A nanobody against bacterial acyl carrier protein

The starting design was a 123-residue nanobody that sat mainly against the helices of its target, bacterial acyl carrier protein. All structures and binding effects described here were predicted by computation, not measured in a laboratory.

Target sequence: MILTKAELFSKVTEVLVDHFELEQSLIKPEARLLEDLDLDSIDGIELILKLEEQYGEKISAENLKAARTVQDVVNALDNLVLTGDEQNGDSGSTQEK

Starting nanobody: DVQLVESGGGLVQPGGSLRLSCAASGFISSLKLMSWFRQAPGKEREFIGAINVSGGRTYYADSEKGRFTISRDNSKNTLYLQMNSLRPEDTAVYYCAADDDGGVFSFANPDYWGQGTLVTVSS

Here is the predicted structure of the unmutated complex.
């Protein structure tokens, strides 16, 4: 499944509003996940797992390790979606994809 | 500098229970998140669950469907994994991990790892 960054932003926003009950007006590309949205590291785990449910694909945790803002999450998802056509996915028994 | 040492692994029969411990030492006052992972032979490392150090909030991956419980003893800085109703599929090396930077996705690249403890579930 290939989505635009705008569509990915909307999907991330949907999870933040529906699951984490955040006010939609707080969710901007530059919003910092911890400092602006009050999400902690447990919330981060929940966010990623909920997004994996939505896409039906596993999101690489290493792509997210430097993320600080909502846009950073969108960018990490965009990279995963763009590389979803990798050959022989079982080579990913490690996280090298 | 934090050291993590897992213990409690071993051979257990299907349906059995086992409790793993992870003792943390060193500069542990700044730890924010502790978590458990496992790696079965020939498989990728799998996240099991985590506990927030300050609030005691926990999160569990759905794969075990409530058979595992994570807890932490504040006075001993020890993380526990209680595993019940064990199955052969739970056979793996179990790793303790910890992080001190408070990043929202710190579980993705924990700063500190233990050496692992082997759990074998076999009749």

Residues are numbered sequentially along each chain, not by an antibody scheme, and all edits were to the binder. From CDR3, binder Phe105 lay against a nonpolar patch formed by target Leu33, Gly44, Leu47, Ile48, Leu64, Ala67 and Val73, with binder Val104 and Phe107 alongside. From CDR2, binder Tyr59 covered the target helix around Ile42 and Ile45, while binder Arg57 paired with target Asp40 and Asp43. This design was the first lead, and each variant was built on the lead of the moment.

1. The first variant combined N52I, V104H and N109W. Binder Asn52 had hydrogen-bonded to target Asp40 and touched Ile42, while Val104 had met target Leu33 and Leu34, and Asn109 target Lys65. The edits were flagged for a predicted loss of affinity. No reliable pose emerged, so the cause was uncertain, although polar histidine may have been a poor neighbour for leucines.

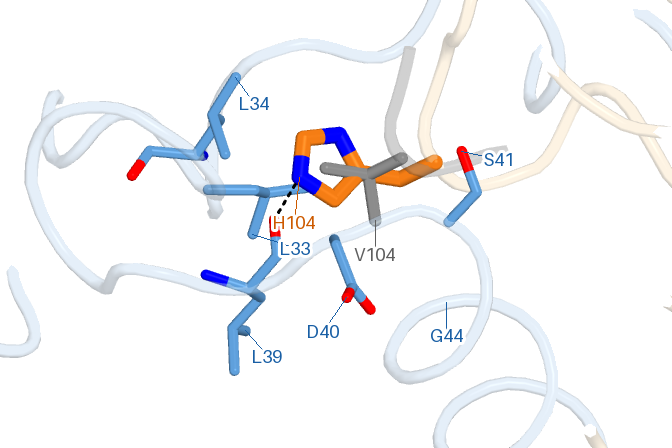
V104H near target Leu33, Leu34 and Leu39, with the old side chain gray, the new one orange and target residues blue, as in all close-ups. In every panel, a dashed line is a polar contact in that particular model; the description keeps to bonds found in a majority of the models.

2. A50W and A108M enlarged two alanines, the former grazing target Ile42 and Ile45 and the latter resting on target Ala61. With these edits, the binder's predicted hold loosened greatly. The variant could not be placed with confidence; one or both sites may have lacked room for a large side chain.

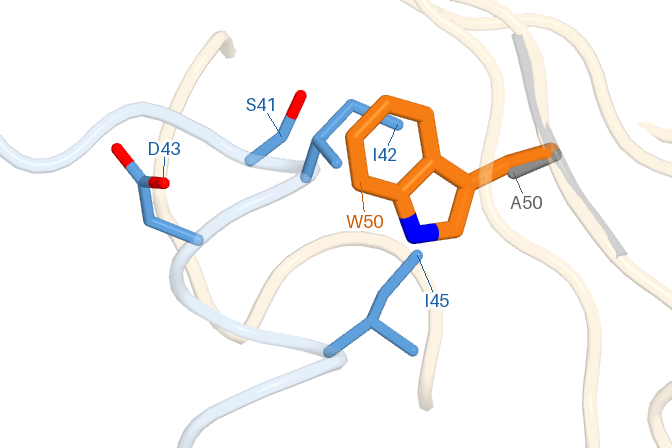
A50W beside target Ile42 and Ile45, with the variant laid onto the earlier design's pose.

3. Y59H changed the ring covering target Ile42, Ile45, Glu46 and Leu49, and F105V replaced the ring on the nonpolar patch. Compared with the current lead, this variant was predicted to bind worse. Its pose was unresolved, but both replacements offered less hydrophobic surface to bury, a plausible cost.

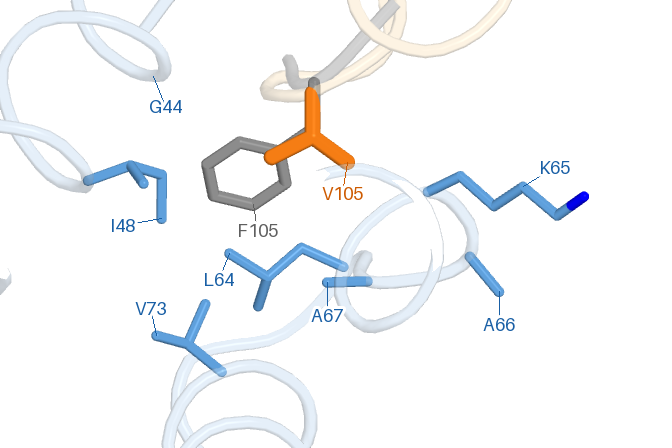
F105V among target Gly44, Ile48, Leu64, Ala67 and Val73.

4. I28T, G103D and V104I came together. Binder Ile28 had made no lasting contact, Gly103 had brushed target Ser41, and Val104 had lain against target Leu33 and Leu34. The prediction flagged an affinity gain, and this variant became the current lead. Ile104 kept both leucines and also reached target Leu39 and Gly44, whereas Asp103 only grazed target Ser41 and Lys65, and Thr28 stayed unengaged. Binder Asn52 gained a hydrogen bond to target Ser41, and binder Ala108 met target Leu64. Isoleucine's extra carbon may have filled spare space, although its effect was not isolated.

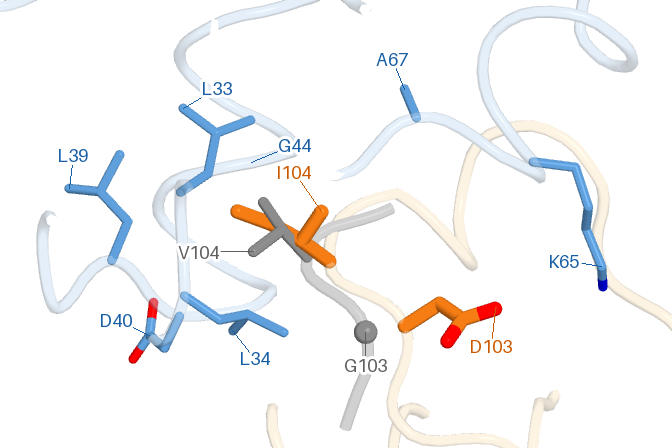
V104I and G103D near target Leu33, Leu34, Leu39, Gly44 and Lys65.

5. S29F altered a CDR1 residue without a steady partner, and N52L replaced the amide that now hydrogen-bonded to target Ser41 and touched Ile42. With this pair, the modelled hold tightened, and both edits joined the current lead. Leu52 lay against target Asp40 and Ile42, Phe29 found no regular contact, and binder Phe105 lost touch with target Leu47. Nonpolar packing at position 52 may have outweighed the lost hydrogen bond, but the contacts did not clearly explain the gain.

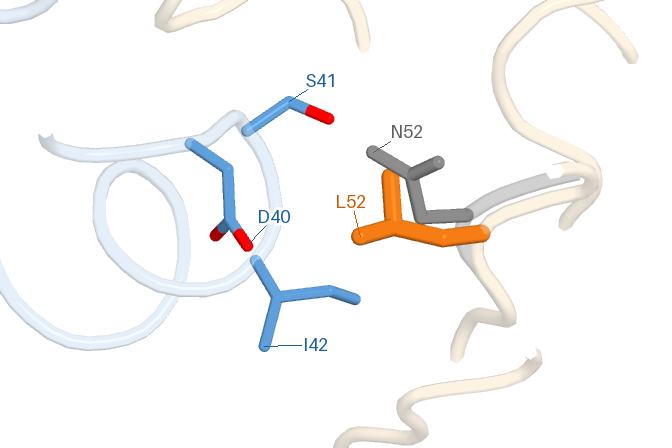
N52L beside target Asp40, Ser41 and Ile42.

6. I104Q and F105N put amides where Ile104 had met target Leu33, Leu34, Leu39, Asp40 and Gly44, and where Phe105 had covered the nonpolar patch. Against the current lead, computed binding was judged far worse. No dependable pose was found. Amides are costly to bury without hydrogen-bond partners, which this surface probably could not supply.

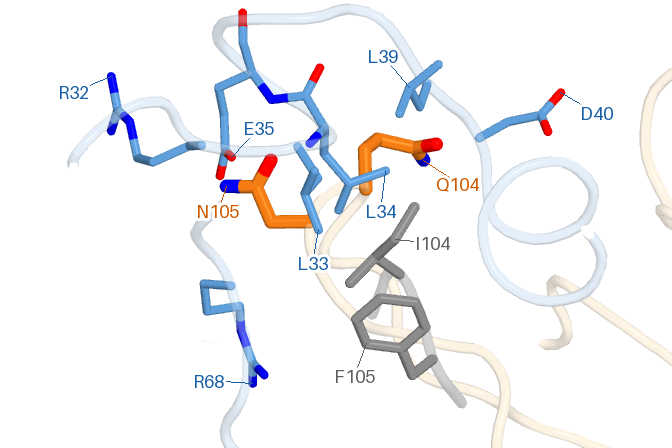
F105N and I104Q, laid onto the earlier design's pose, with target Leu33, Leu34, Leu39 and Arg68.

7. L52I shifted the branch point of the side chain against target Asp40 and Ile42, and F105Y added a hydroxyl to the ring on the nonpolar patch. The pair was flagged for a large predicted loss of affinity. With no trustworthy pose, a buried hydroxyl and an ill-fitting isoleucine both remained possible causes, conservative though the edits looked.

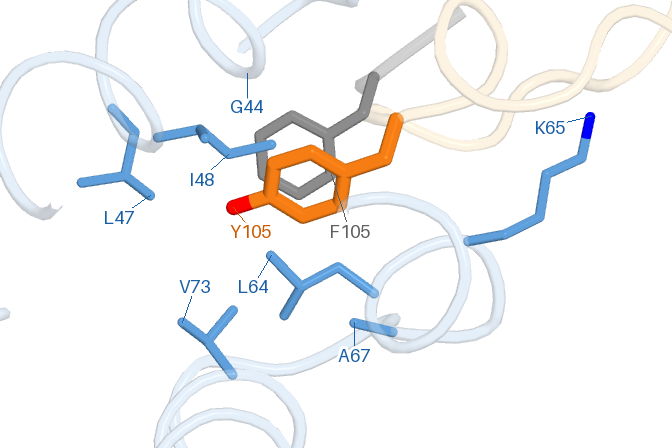
F105Y among target Leu47, Ile48, Leu64 and Val73.

8. L52G removed the side chain that met target Asp40 and Ile42, while F105P replaced the ring beside target Ile48 and Leu64. With these edits, the expected hold became much looser. The binder had no clear placement. Lost packing was a likely cause, and glycine's flexibility or proline's rigidity could also have reshaped the loops.

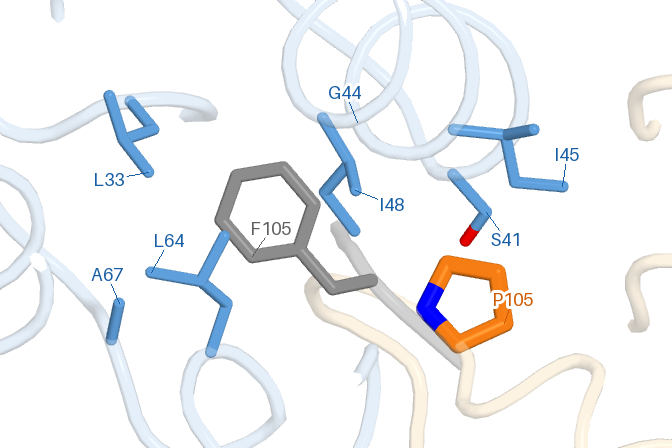
F105P near target Leu33, Gly44, Ile48 and Leu64.

9. The next variant carried L52S, G55S and D103G. Binder Leu52 had touched target Asp40 and Ile42, Gly55 had lacked a steady partner, and Asp103, in the current lead, had formed a salt bridge with target Arg68. Set against that lead, predicted binding was far worse. Ser52 kept only target Ile42 and Gly103 scarcely reached Arg68, although binder Phe105 regained target Leu47. The missing charge pair and reduced packing could both have contributed.

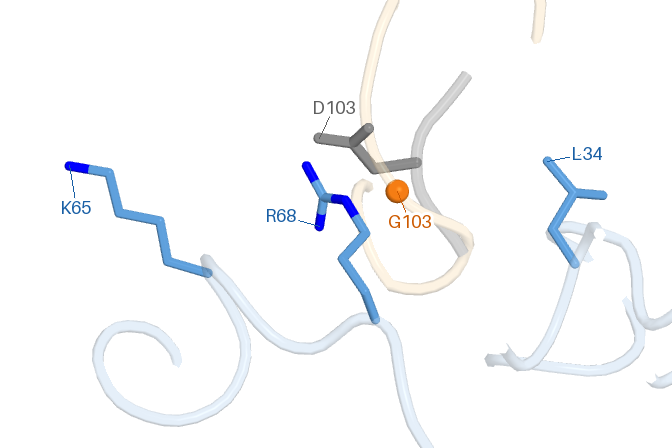
D103G near target Leu34, Lys65 and Arg68.

10. R57W, F105S and F107L were tried together. Binder Arg57 had bridged target Asp40 and Asp43, Phe105 had occupied the nonpolar patch, and Phe107 had rested on target Ile45 and Ile48. The computation flagged a large affinity loss. It gave no credible pose, and the removal of a positive charge could not be separated from that of the phenyl rings.

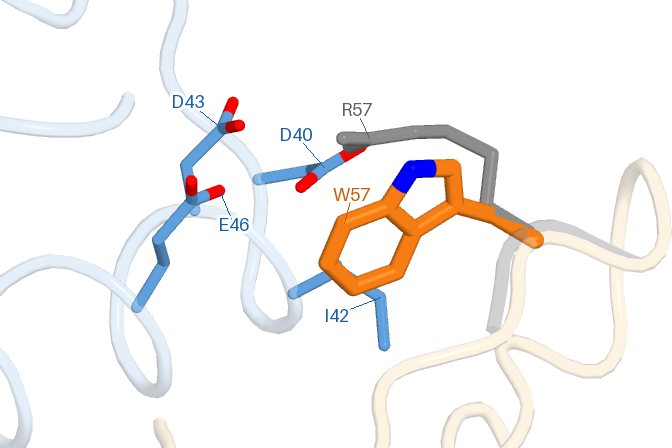
R57W near target Asp40, Ile42, Asp43 and Glu46, with the variant laid onto the earlier design's pose.

11. I104N changed the residue beside target Leu33, Leu34 and Leu39, and F107L the one on target Ile45 and Ile48. With both edits, the modelled hold loosened sharply. The pose was uncertain, but since binder Phe105 was retained, the result suggested that this ring needed support from its hydrophobic neighbours.

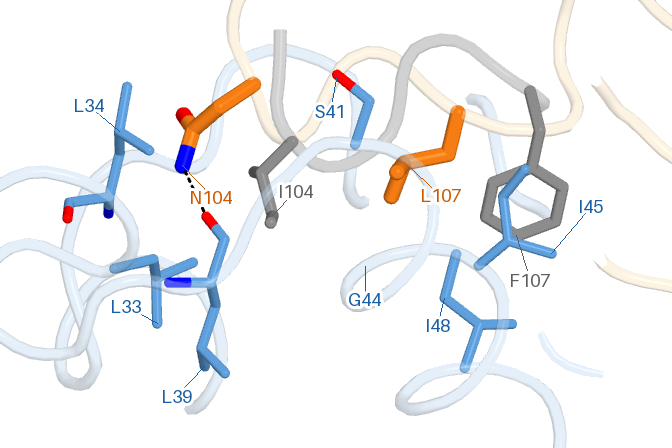
I104N and F107L with target Leu33, Leu34, Leu39, Ile45 and Ile48.

12. F107I replaced the ring on target Ile45 and Ile48, and N109W enlarged a residue that now only skimmed target Lys65. Relative to the current lead, computed binding was judged worse. Trp109 nevertheless spread across target Ile48, Ile59, Ser60, Ala61, Leu64 and Lys65, with a backbone hydrogen bond to Lys65, while Ile107 met target Ser41, Ile42 and Ile45. Among other shifts, binder Asp99 gained a salt bridge to target Lys65, but binder Arg57 lost its bridge to target Asp43. The new contacts may have come at the expense of better ones.

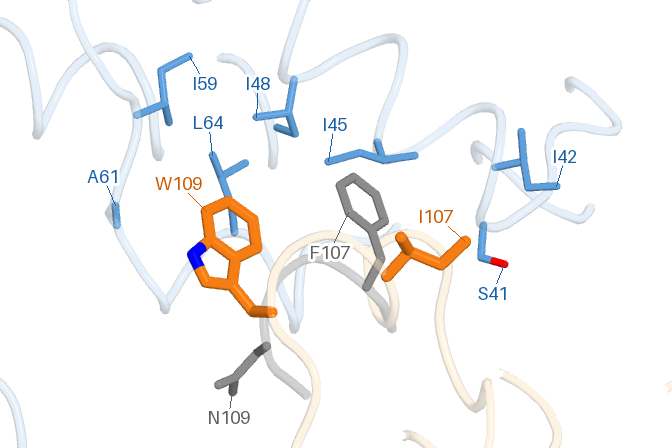
N109W and F107I near target Ile45, Ile48, Ala61 and Leu64, with the old binder laid onto the new pose.

13. D99G and D101E altered two CDR3 aspartates, neither in sustained contact with the target. The pair was flagged for a predicted affinity gain and was carried into the current lead. Glu101 made a backbone hydrogen bond to target Ser41, while Gly99 remained unengaged. Binder Leu33 reached target Ile42, and binder Asn109 settled against target Ala61, hydrogen-bonding to its backbone. These scattered gains suggested a better-seated loop, for which either edit might have been responsible.

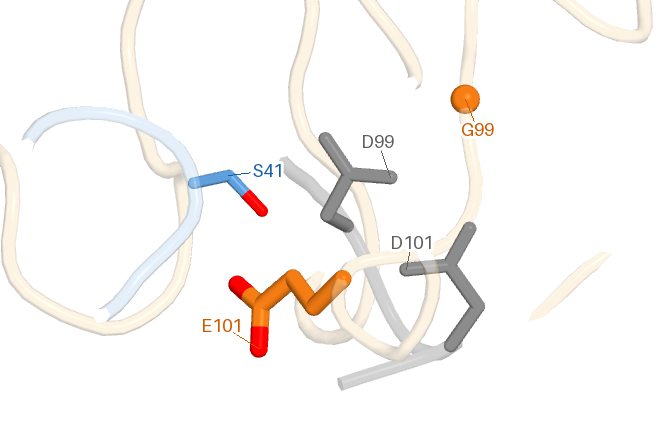
D101E and D99G with target Ser41.

14. D100S, D103S and F107R followed. Binder Asp100 had lightly touched target Ser41, Asp103 had paired with target Arg68, and Phe107 had covered target Ile45 and Ile48. With these edits, the predicted hold weakened greatly. No pose was secure, but the variant had given up a salt-bridge partner and put a charge at a position that had faced isoleucines, both plausible penalties.

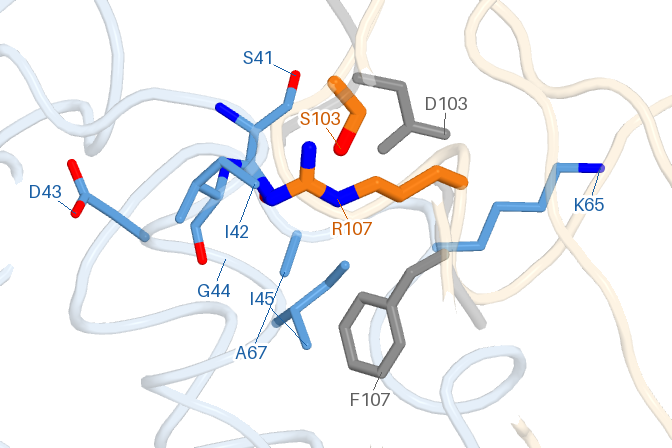
D103S and F107R near target Ser41, Ile42, Ile45 and Lys65.

15. R57W replaced the arginine that bridged target Asp40 and Asp43 and lay on Ile42, and D100S changed a residue grazing target Ser41. Compared with the current lead, the variant was predicted to bind far worse. Its contacts could not be established. Tryptophan cannot form salt bridges, making R57W the likelier cause, though an effect of D100S on the loop was not excluded.

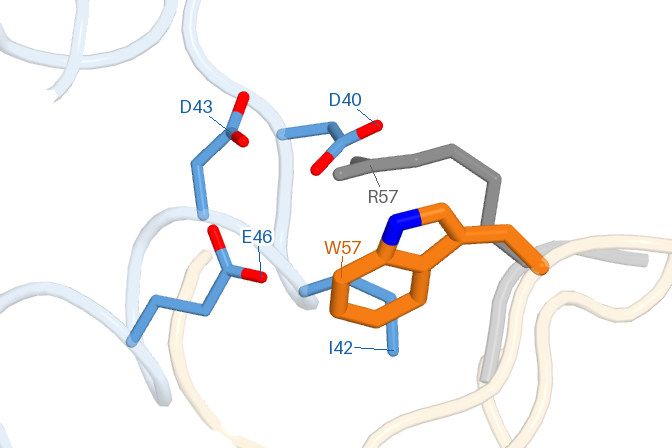
R57W, laid onto the earlier design's pose, beside target Asp40, Ile42 and Asp43.

16. I104Q altered the contact with target Leu33, Leu34, Leu39 and Gly44, and F107W enlarged the ring on target Ile45 and Ile48. The prediction flagged a large fall in affinity. Gln104 retained only target Leu33, whereas Trp107 kept both isoleucines and added target Gly44. Binder Asp103 gained a backbone hydrogen bond to target Ser41, but binder Leu33 and Ala108 lost target Ile42 and Leu64, respectively. Poorer packing at position 104 was a likely factor, and the larger ring may also have displaced its neighbours.

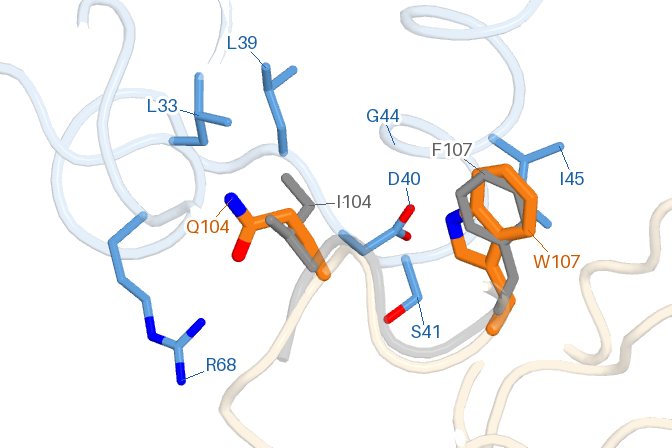
I104Q and F107W with target Leu33, Leu39, Gly44 and Ile45.

17. L33S, R57I and F105L changed one residue in each CDR. Binder Leu33 had touched target Ser41 and Ile42, Arg57 had paired with target Asp40 and Asp43, and Phe105 had spanned the nonpolar patch. With these edits, the computed hold was far looser. No convincing pose remained, and lost charge pairing or diminished packing could each have been responsible.

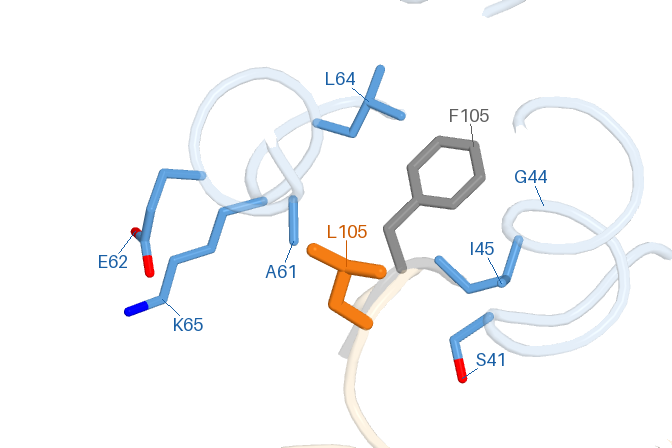
F105L near target Gly44, Ile45, Ala61 and Leu64.

The best design overall was variant 13, which carried I28T, S29F, N52L, D99G, D101E, G103D and V104I. It was predicted to bind far better than the start, with moderate confidence in its modelled interface.

Final nanobody: DVQLVESGGGLVQPGGSLRLSCAASGFTFSLKLMSWFRQAPGKEREFIGAILVSGGRTYYADSEKGRFTISRDNSKNTLYLQMNSLRPEDTAVYYCAAGDEGDIFSFANPDYWGQGTLVTVSS

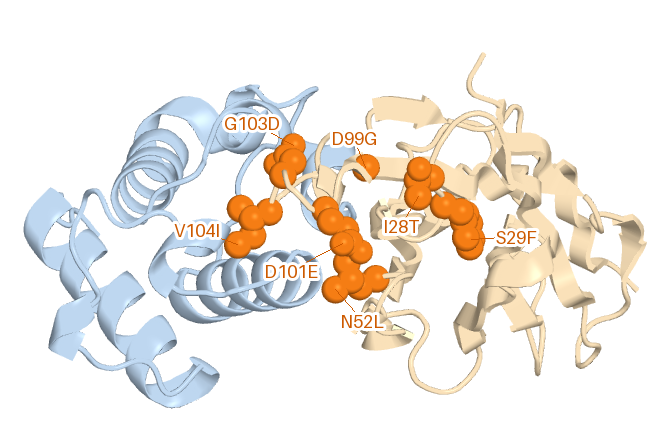
The whole final complex, with the target pale blue, the binder pale orange and side chains that differ from the start as orange spheres.

Against this target, the predictions favored a hydrophobic core supplied by CDR3: isoleucine at binder position 104 against target Leu33, Leu34 and Leu39, phenylalanine at 105 on the patch around target Ile48 and Leu64, and phenylalanine at 107 over target Ile45 and Ile48. Binder Leu33, Phe47, Leu52 and Tyr59 extended the cover around target Ile42 and Ile45. At the edges they favored complementary charges, with binder Arg57 facing target Asp40 and Asp43 and binder Asp103 facing target Arg68, accompanied by hydrogen bonds from binder Glu101 and Asn109.

The predictions disfavored variants that put polar residues in the core, removed either charged anchor, or added bulk at binder positions 50, 108 and 109. Every variant that replaced Phe105 or Phe107 fared worse, even with a similar side chain. Because edits always came in groups, these preferences were inferred from recurring patterns, and none was established for a single residue alone.